# Shaping a nanobody against holo-[acyl-carrier-protein] synthase

The starting design is a nanobody that sits against a largely helical face of bacterial holo-[acyl-carrier-protein] synthase.

Target sequence: MICGVGIDLVDVERMERLLERWGERAVARLFTPSEIRHCRGKVNRAECFAARFAAKEALAKALGHGWCEHFRWLDVEVVTDRAGKPSFVISGITRELVLQKRVFLSMTHIKSHSAAIVVTEEC

Starting nanobody: QVQLQESGGGLVQAGGSLRLSCAASGNIFGANIMGWYRQAPGKEREFVAGILLDATAYADSVKGRFTISRDNAKNTVYLQMNSLKPEDTAVYYCAAEFLSGRADYWGQGTQVTVSS

Folding the sequences together gives this model.
């Protein structure tokens, strides 16, 4: 049974300004080392980071949480398989929010925006 | 609903110090960035300093002189301004900025005037 849906849209130019102004030390607060390595290899880094930001926000919305102490940004990692299909690896205290659930993720982007949708399902 | 209220502006002599405060009401800690901006007469509003979680960023023109900090218990962000120069004269605005879909929130501004 579907128990949550979240969608988020991130302005790529705003993400680009964040990356320029804040540099790697602040990016490391939002993205895991694996996500940083992945996006650093992309032609458009800002689109890649914006998509992952949107994915994490969409997950928070699907769970009925905003930014709070039980939803930790670095506990949530977006990974891609060999075919490029995205999914989450969720750890730490944030994992407690997804116990007994299946979590589905889709991401897309255009030049100006990245978007993500998350669906949660109770098992 | 977020509301931001700046305080601590005023007139100060060059070389002096001033501490600005931004008191927030509502849920600002869903905001990704708390920032200070300034606008001098006839100029565009410009970034001064920002805080994201525990990371800080500064405009080159204020590095080493200004310090941003946050007191989560008081829901307040501060800007300590040292070694002030006449070119620091501006209206200073506090902002709560979001990367996702939410509108940014701005305070009404506080005047800082640095006399030579």
């Amino acid at each position: 049974m579907i128990c949550g849906v979240g969608i988020d849209l991130v302005d790529v130019e705003r993400m680009e300004r964040l990356l320029e102004r804040w540099g790697e030390r602040a990016v490391a607060r939002l993205f895991t080392p694996s996500e940083i390595r992945h996006c650093r290899g992309k032609v458009n880094r800002a689109e890649c980071f914006a998509a992952r930001f949107a994915a994490k926000e969409a997950l928070a919305k699907a769970l009925g949480h905003g930014w709070c102490e039980h939803f930790r940004w670095l506990d949530v990692e977006v990974v891609t398989d060999r075919a490029g299909k995205p999914s989450f690896v969720i750890s730490g205290i944030t994992r407690e929010l997804v116990l007994q659930k299946r979590v589905f993720l889709s991401m897309t982007h255009i030049k100006s925006h990245s978007a993500a949708i998350v669906v949660t399902e109770e098992c | 609903q977020v509301q931001l209220q700046e305080s601590g502006g005023g007139l100060v002599q060059a070389g002096g110090s001033l501490r600005l405060s931004c008191a927030a009401s509502g849920n600002i800690f869903g905001a990704n960035i708390m920032g200070w901006y300034r606008q001098a007469p006839g100029k565009e509003r410009e970034f001064v300093a920002g805080i994201l979680l525990d990371a800080t960023a500064y405009a080159d023109s204020v590095k080493g002189r200004f310090t941003i900090s946050r007191d989560n218990a008081k829901n307040t962000v501060y800007l300590q301004m040292n070694s002030l120069k006449p070119e620091d004269t501006a209206v200073y605005y506090c902002a709560a900025e979001f990367l996702s879909g939410r509108a940014d929130y701005w305070g009404q501004g506080t005047q800082v005037t640095v006399s030579s």

Numbering is sequential along each chain, rather than by an antibody scheme. The binder's CDR2 covers target W22, A26, R29 and L30, while CDR3 lies against target R14, M15, L18 and F53 and reaches D8.

All structures and binding outcomes here are computed predictions, not measurements. Each variant is built from and compared with the template, the best design so far.

## 1. Positions 29, 53 and 99

Q: What follows from changing F to L at position 29, L to F at position 53 and L to Y at position 99?

A: The combination is predicted to be neutral, so the template stays. Binder L29 and F53 both pack against target W67, but Y99 loses target M15 and binder S100 loses its hydrogen bond to target D8. Gains and losses may cancel.

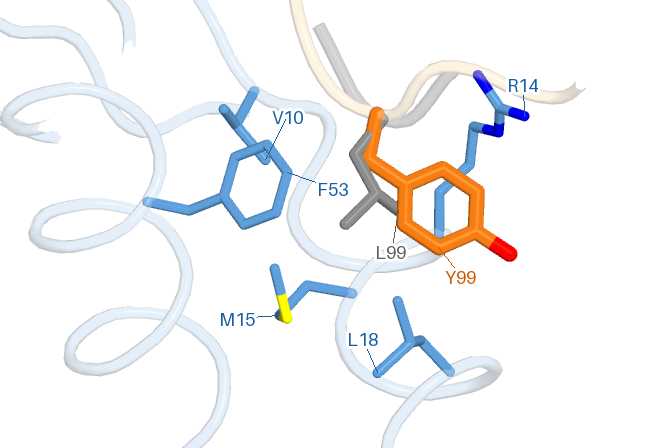
L (gray) to Y (orange) at position 99, with target R14, M15, L18 and F53 (blue). The close-ups each come from a single predicted structure, whose polar contacts are dashed; only those that persist from model to model count as bonds in the text.

## 2. Positions 30 and 97

Q: How do G to S at position 30 and E to I at position 97 fare?

A: Predicted binding is stronger, and this variant becomes the template. Before and after, position 30 only grazes target W67 and position 97 only grazes target R14, so the contacts leave the gain unexplained.

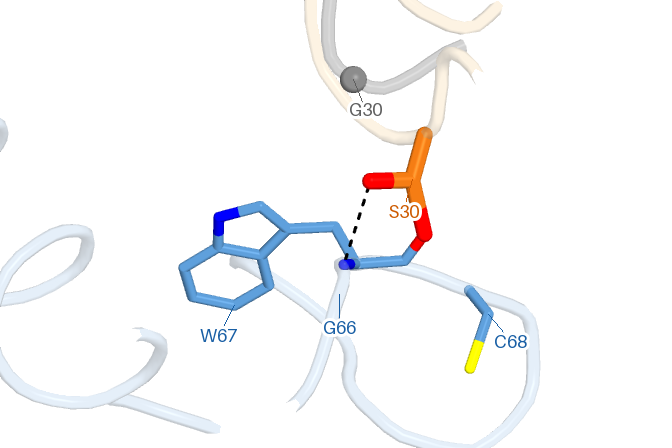
G to S at position 30, near target G66, W67 and C68.

## 3. Position 50

Q: What does G to N at position 50 do?

A: It is predicted to be harmful and is dropped. Asparagine packs against target W22, which this CDR2 glycine hardly reaches. Crowding or burying a polar amide beside the ring may cost more than the contact returns.

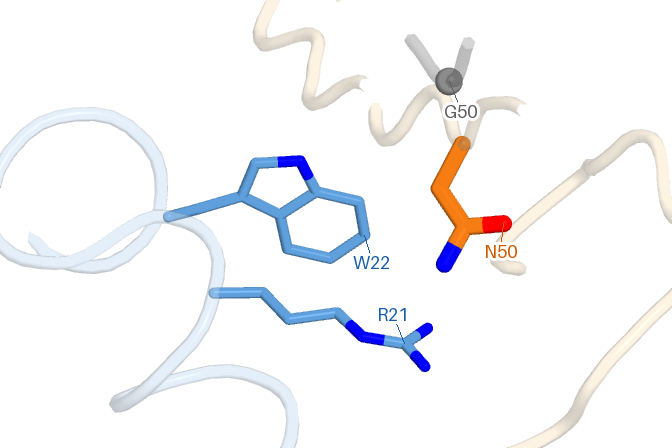
G to N at position 50, beside target R21 and W22.

## 4. Positions 30, 51 and 100

Q: What about S to V at position 30, I to D at position 51 and S to D at position 100?

A: The variant comes out behind in the prediction. Position 100 trades its hydrogen bond to target D8 for contacts with target L9 and H113, and binder L53 leaves target R29. Aspartate may be repelled by the acidic D8, though a new charge at position 51 could also unsettle the nanobody.

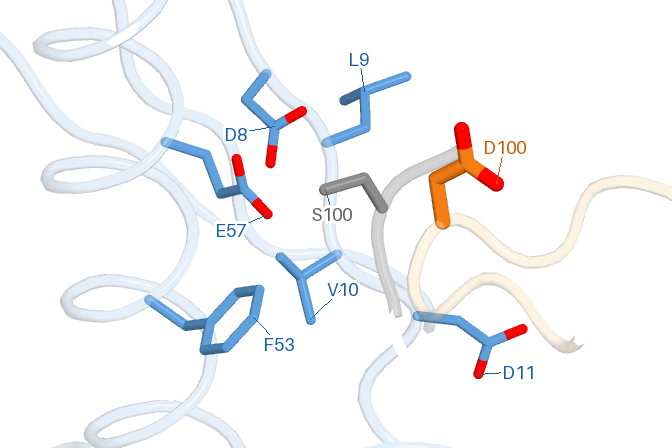
S to D at position 100, with target D8, L9, D11 and E57.

## 5. Positions 57, 99 and 100

Q: What comes of A to S at position 57, L to F at position 99 and S to L at position 100?

A: Predicted binding is far weaker. Binder F99 keeps target L18 and F53 but loses R14 and M15. Binder L100 gives up the bond to target D8 and rests against target E57, probably a poor partner for a greasy side chain. Position 57 still meets target W22.

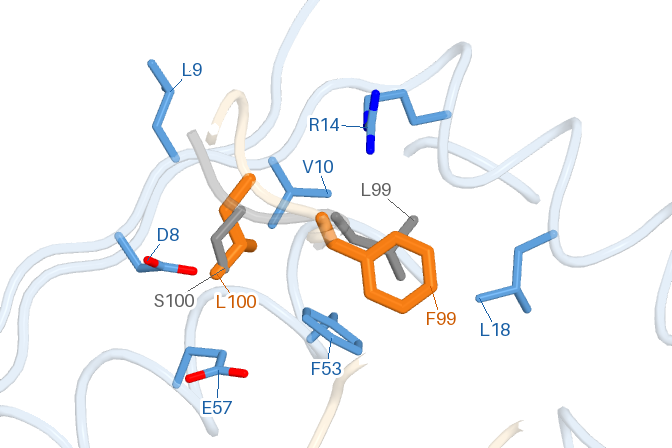
L to F at position 99 and S to L at position 100, among target D8, R14, L18, F53 and E57.

## 6. Positions 52, 54 and 100

Q: What happens with L to V at position 52, D to F at position 54 and S to F at position 100?

A: Together they are predicted to be strongly deleterious. No reliable pose emerges, so the new contacts are unknown. The changes shorten a side chain lying on target W22 and L30 and remove the groups that bond to target R29 and D8.

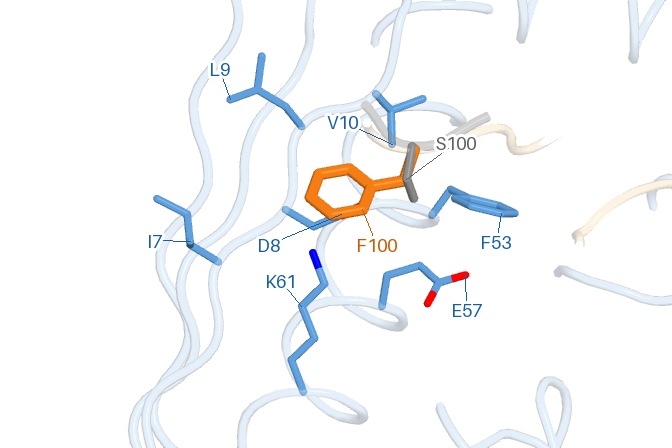
S to F at position 100, overlaid on the template's pose near target D8, F53, E57 and K61.

## 7. Positions 33, 54 and 99

Q: Where do I to V at position 33, D to N at position 54 and L to W at position 99 lead?

A: This variant falls behind in the prediction. Binder W99 hydrogen-bonds to the backbone of target D11 and R14 but loses M15. Uncharged N54 cannot keep the salt bridge to target R29, and binder S100 releases target D8. These losses plausibly outweigh the new bonds.

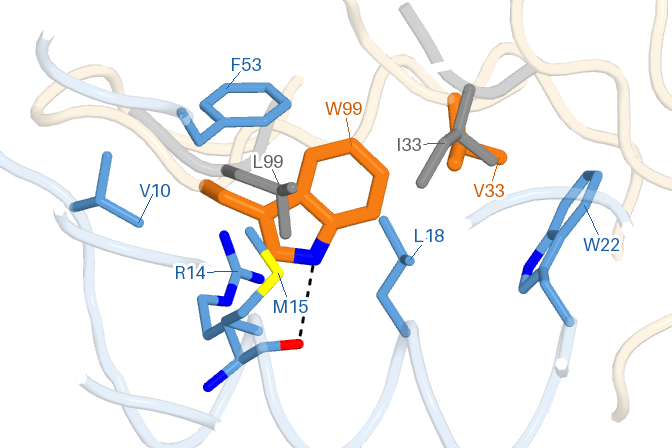
L to W at position 99 and I to V at position 33, with target R14, M15, L18, W22 and F53.

## 8. Positions 50, 53 and 100

Q: What is the effect of G to F at position 50, L to E at position 53 and S to N at position 100?

A: Predicted binding is weaker. The pose shifts, with binder F50 against target R21 and W22. Binder E53 lands near target E57, where like charges probably repel. The salt bridge to target R29 and the hydrogen bond to target D8 both disappear.

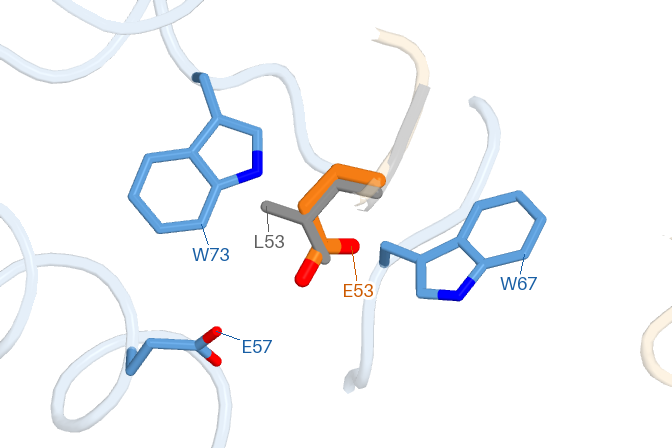
L to E at position 53, with the old binder overlaid on the new pose near target E57, W67 and W73.

## 9. Positions 33, 97 and 98

Q: How about I to L at position 33, I to V at position 97 and F to G at position 98?

A: The set is predicted to be deleterious. Contacts explain little: binder L33 adds target L18 and G98 keeps the backbone bond to target R14, although binder L53 loses target W73. Glycine may make CDR3 too flexible.

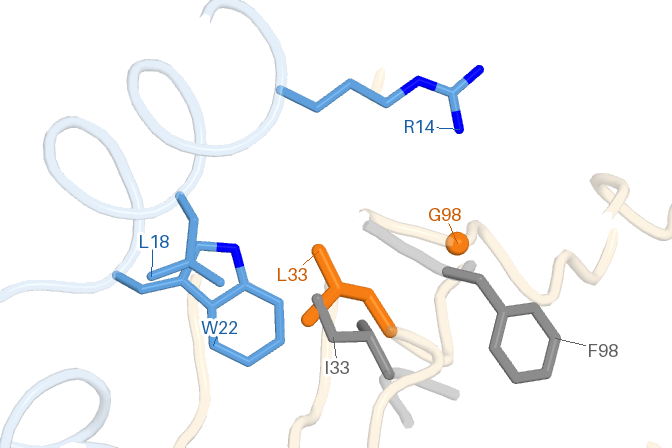
I to L at position 33 and F to G at position 98, beside target R14, L18 and W22.

## 10. Positions 54, 55 and 100

Q: What results from D to E at position 54, A to K at position 55 and S to A at position 100?

A: The variant comes out far behind in the prediction. Its placement is uncertain, so any explanation is tentative. Lysine may fit poorly where alanine meets target A26, near the positive R29, and binder A100 lacks the hydroxyl for bonding to target D8.

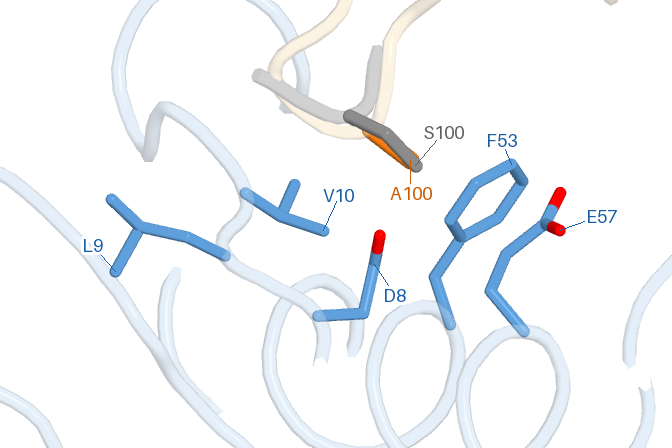
S to A at position 100, with target D8, L9 and E57.

## 11. Positions 51 and 98

Q: What do I to K at position 51 and F to Y at position 98 bring?

A: They are predicted to be harmless but offer no advantage, so the template stays. Position 51 still only brushes target W22. Position 98 bonds to target R14 through its backbone, which either aromatic residue can supply.

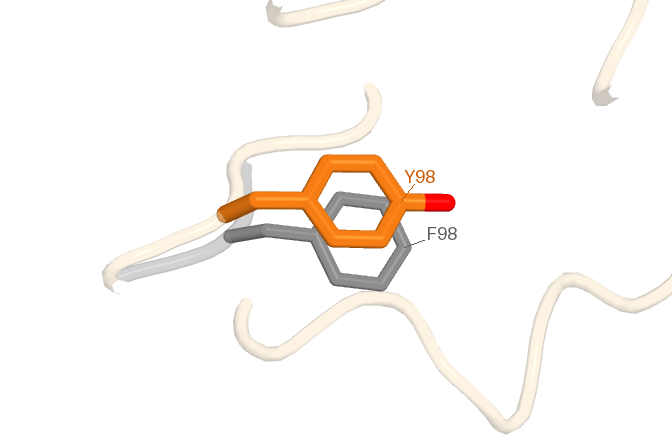
F to Y at position 98, with no target residue close enough to draw.

## 12. Position 101

Q: How does G to A at position 101 fare?

A: It is predicted to be beneficial and joins the template. Alanine keeps the backbone-to-backbone hydrogen bond with target L9 and adds packing on that strand residue. One methyl group apparently supplies nonpolar contact without disturbing the pairing.

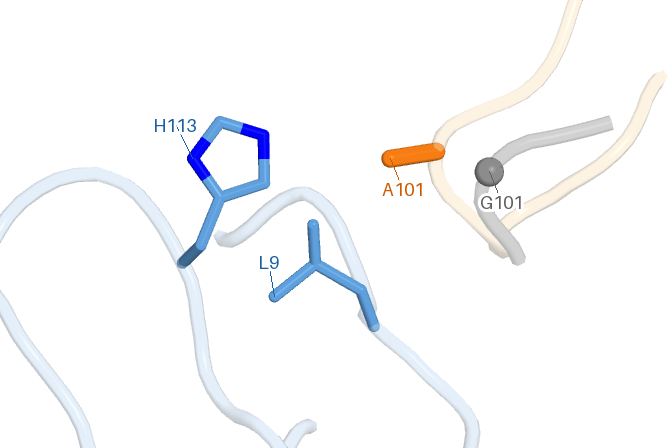
G to A at position 101, beside target L9 and H113.

## 13. Positions 53 and 100

Q: What follows from L to A at position 53 and S to A at position 100?

A: Predicted binding weakens. Position 53 no longer reaches target R29 and W73, and position 100 exchanges its bond to target D8 for packing on E57. Binder L99 also loses target D11 and M15. Both alanines seem to remove useful groups, though their effects cannot be separated.

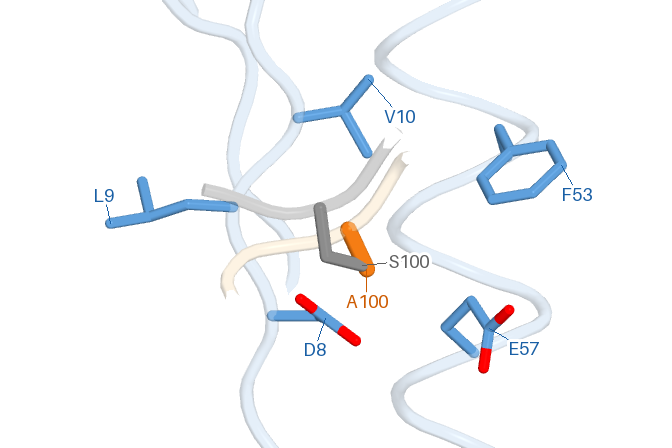
S to A at position 100, near target D8, F53 and E57.

## 14. Positions 53, 100 and 101

Q: What about L to V at position 53, S to Q at position 100 and A to Q at position 101?

A: These changes are predicted to be very harmful. Binder V53 loses target R29 and W73, Q100 touches target D8 without the hydrogen bond, and Q101 leaves target L9 for a backbone bond to R14. Two glutamines may be too long to lie against the strand.

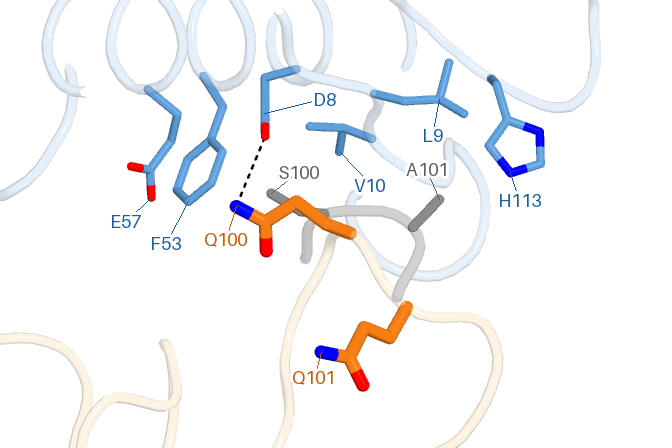
S to Q at position 100 and A to Q at position 101, with target D8, L9, E57 and H113.

## 15. Positions 31, 53 and 57

Q: What happens with A to I at position 31, L to I at position 53 and A to N at position 57?

A: The variant comes out ahead in the prediction and becomes the template. Position 31, previously without lasting contact, packs against target F53, W67 and W73 and makes a backbone hydrogen bond to E57. Binder I53 keeps target R29 but loses W73, while binder N57 stays on target W22 and bonds to the backbone of R21. Isoleucine plausibly suits the aromatic patch, but no single change can be credited.

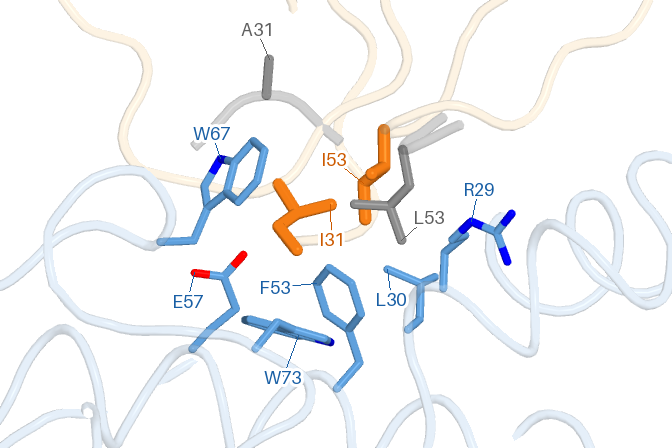
A to I at position 31 and L to I at position 53, with the old binder overlaid on the new pose near target R29, F53, W67 and W73.

## 16. Positions 50 and 100

Q: What comes of G to D at position 50 and S to I at position 100?

A: The pair is predicted to be deleterious and is dropped. Binder D50 gains a salt bridge to target R21, but I100 merely packs on target D8 and E57, and binder L52 loses target L30. The new charge pair apparently cannot offset these losses.

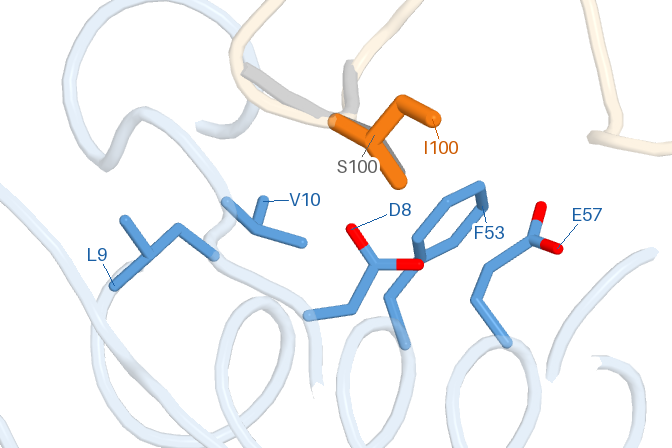
S to I at position 100, near target D8, F53 and E57.

## What this target wants from a binder

Variant 15 is the best overall, with predicted binding far stronger than at the start. It carries the new residues S30, I31, I53, N57, I97 and A101.

Final nanobody: QVQLQESGGGLVQAGGSLRLSCAASGNIFSINIMGWYRQAPGKEREFVAGILIDATNYADSVKGRFTISRDNAKNTVYLQMNSLKPEDTAVYYCAAIFLSARADYWGQGTQVTVSS

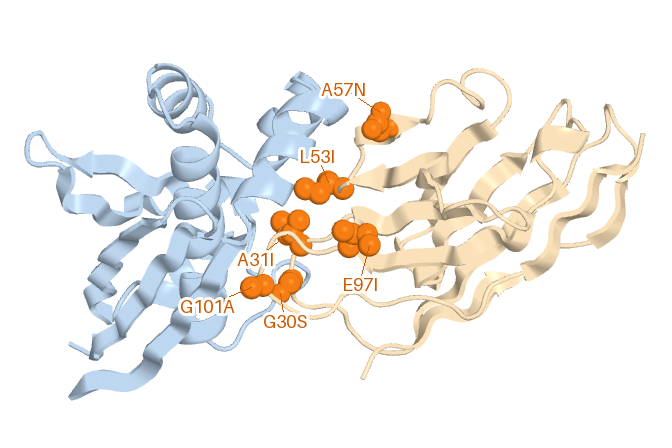
The final complex, with the target pale blue, the binder pale orange and side chains that differ from the start as orange spheres.

The predictions favor aliphatic side chains on the target's nonpolar patches: binder I31 on target F53, W67 and W73, binder I33 and L52 on target W22, and binder L99 on target M15, L18 and F53. Around these, binder D54 and D104 pair with target R29 and R14, binder I53 leans on R29, and binder N57 bonds to the target backbone. Along the target strand, small residues are favored: S100 for its bond to target D8, and A101 for its fit against target L9.

The predictions argue against replacing glycine at position 50, shrinking or charging position 53, giving up aspartate at 54, and putting bulky or acidic residues at 100. Most of this evidence comes from combined changes, since only N50 and A101 are tested alone.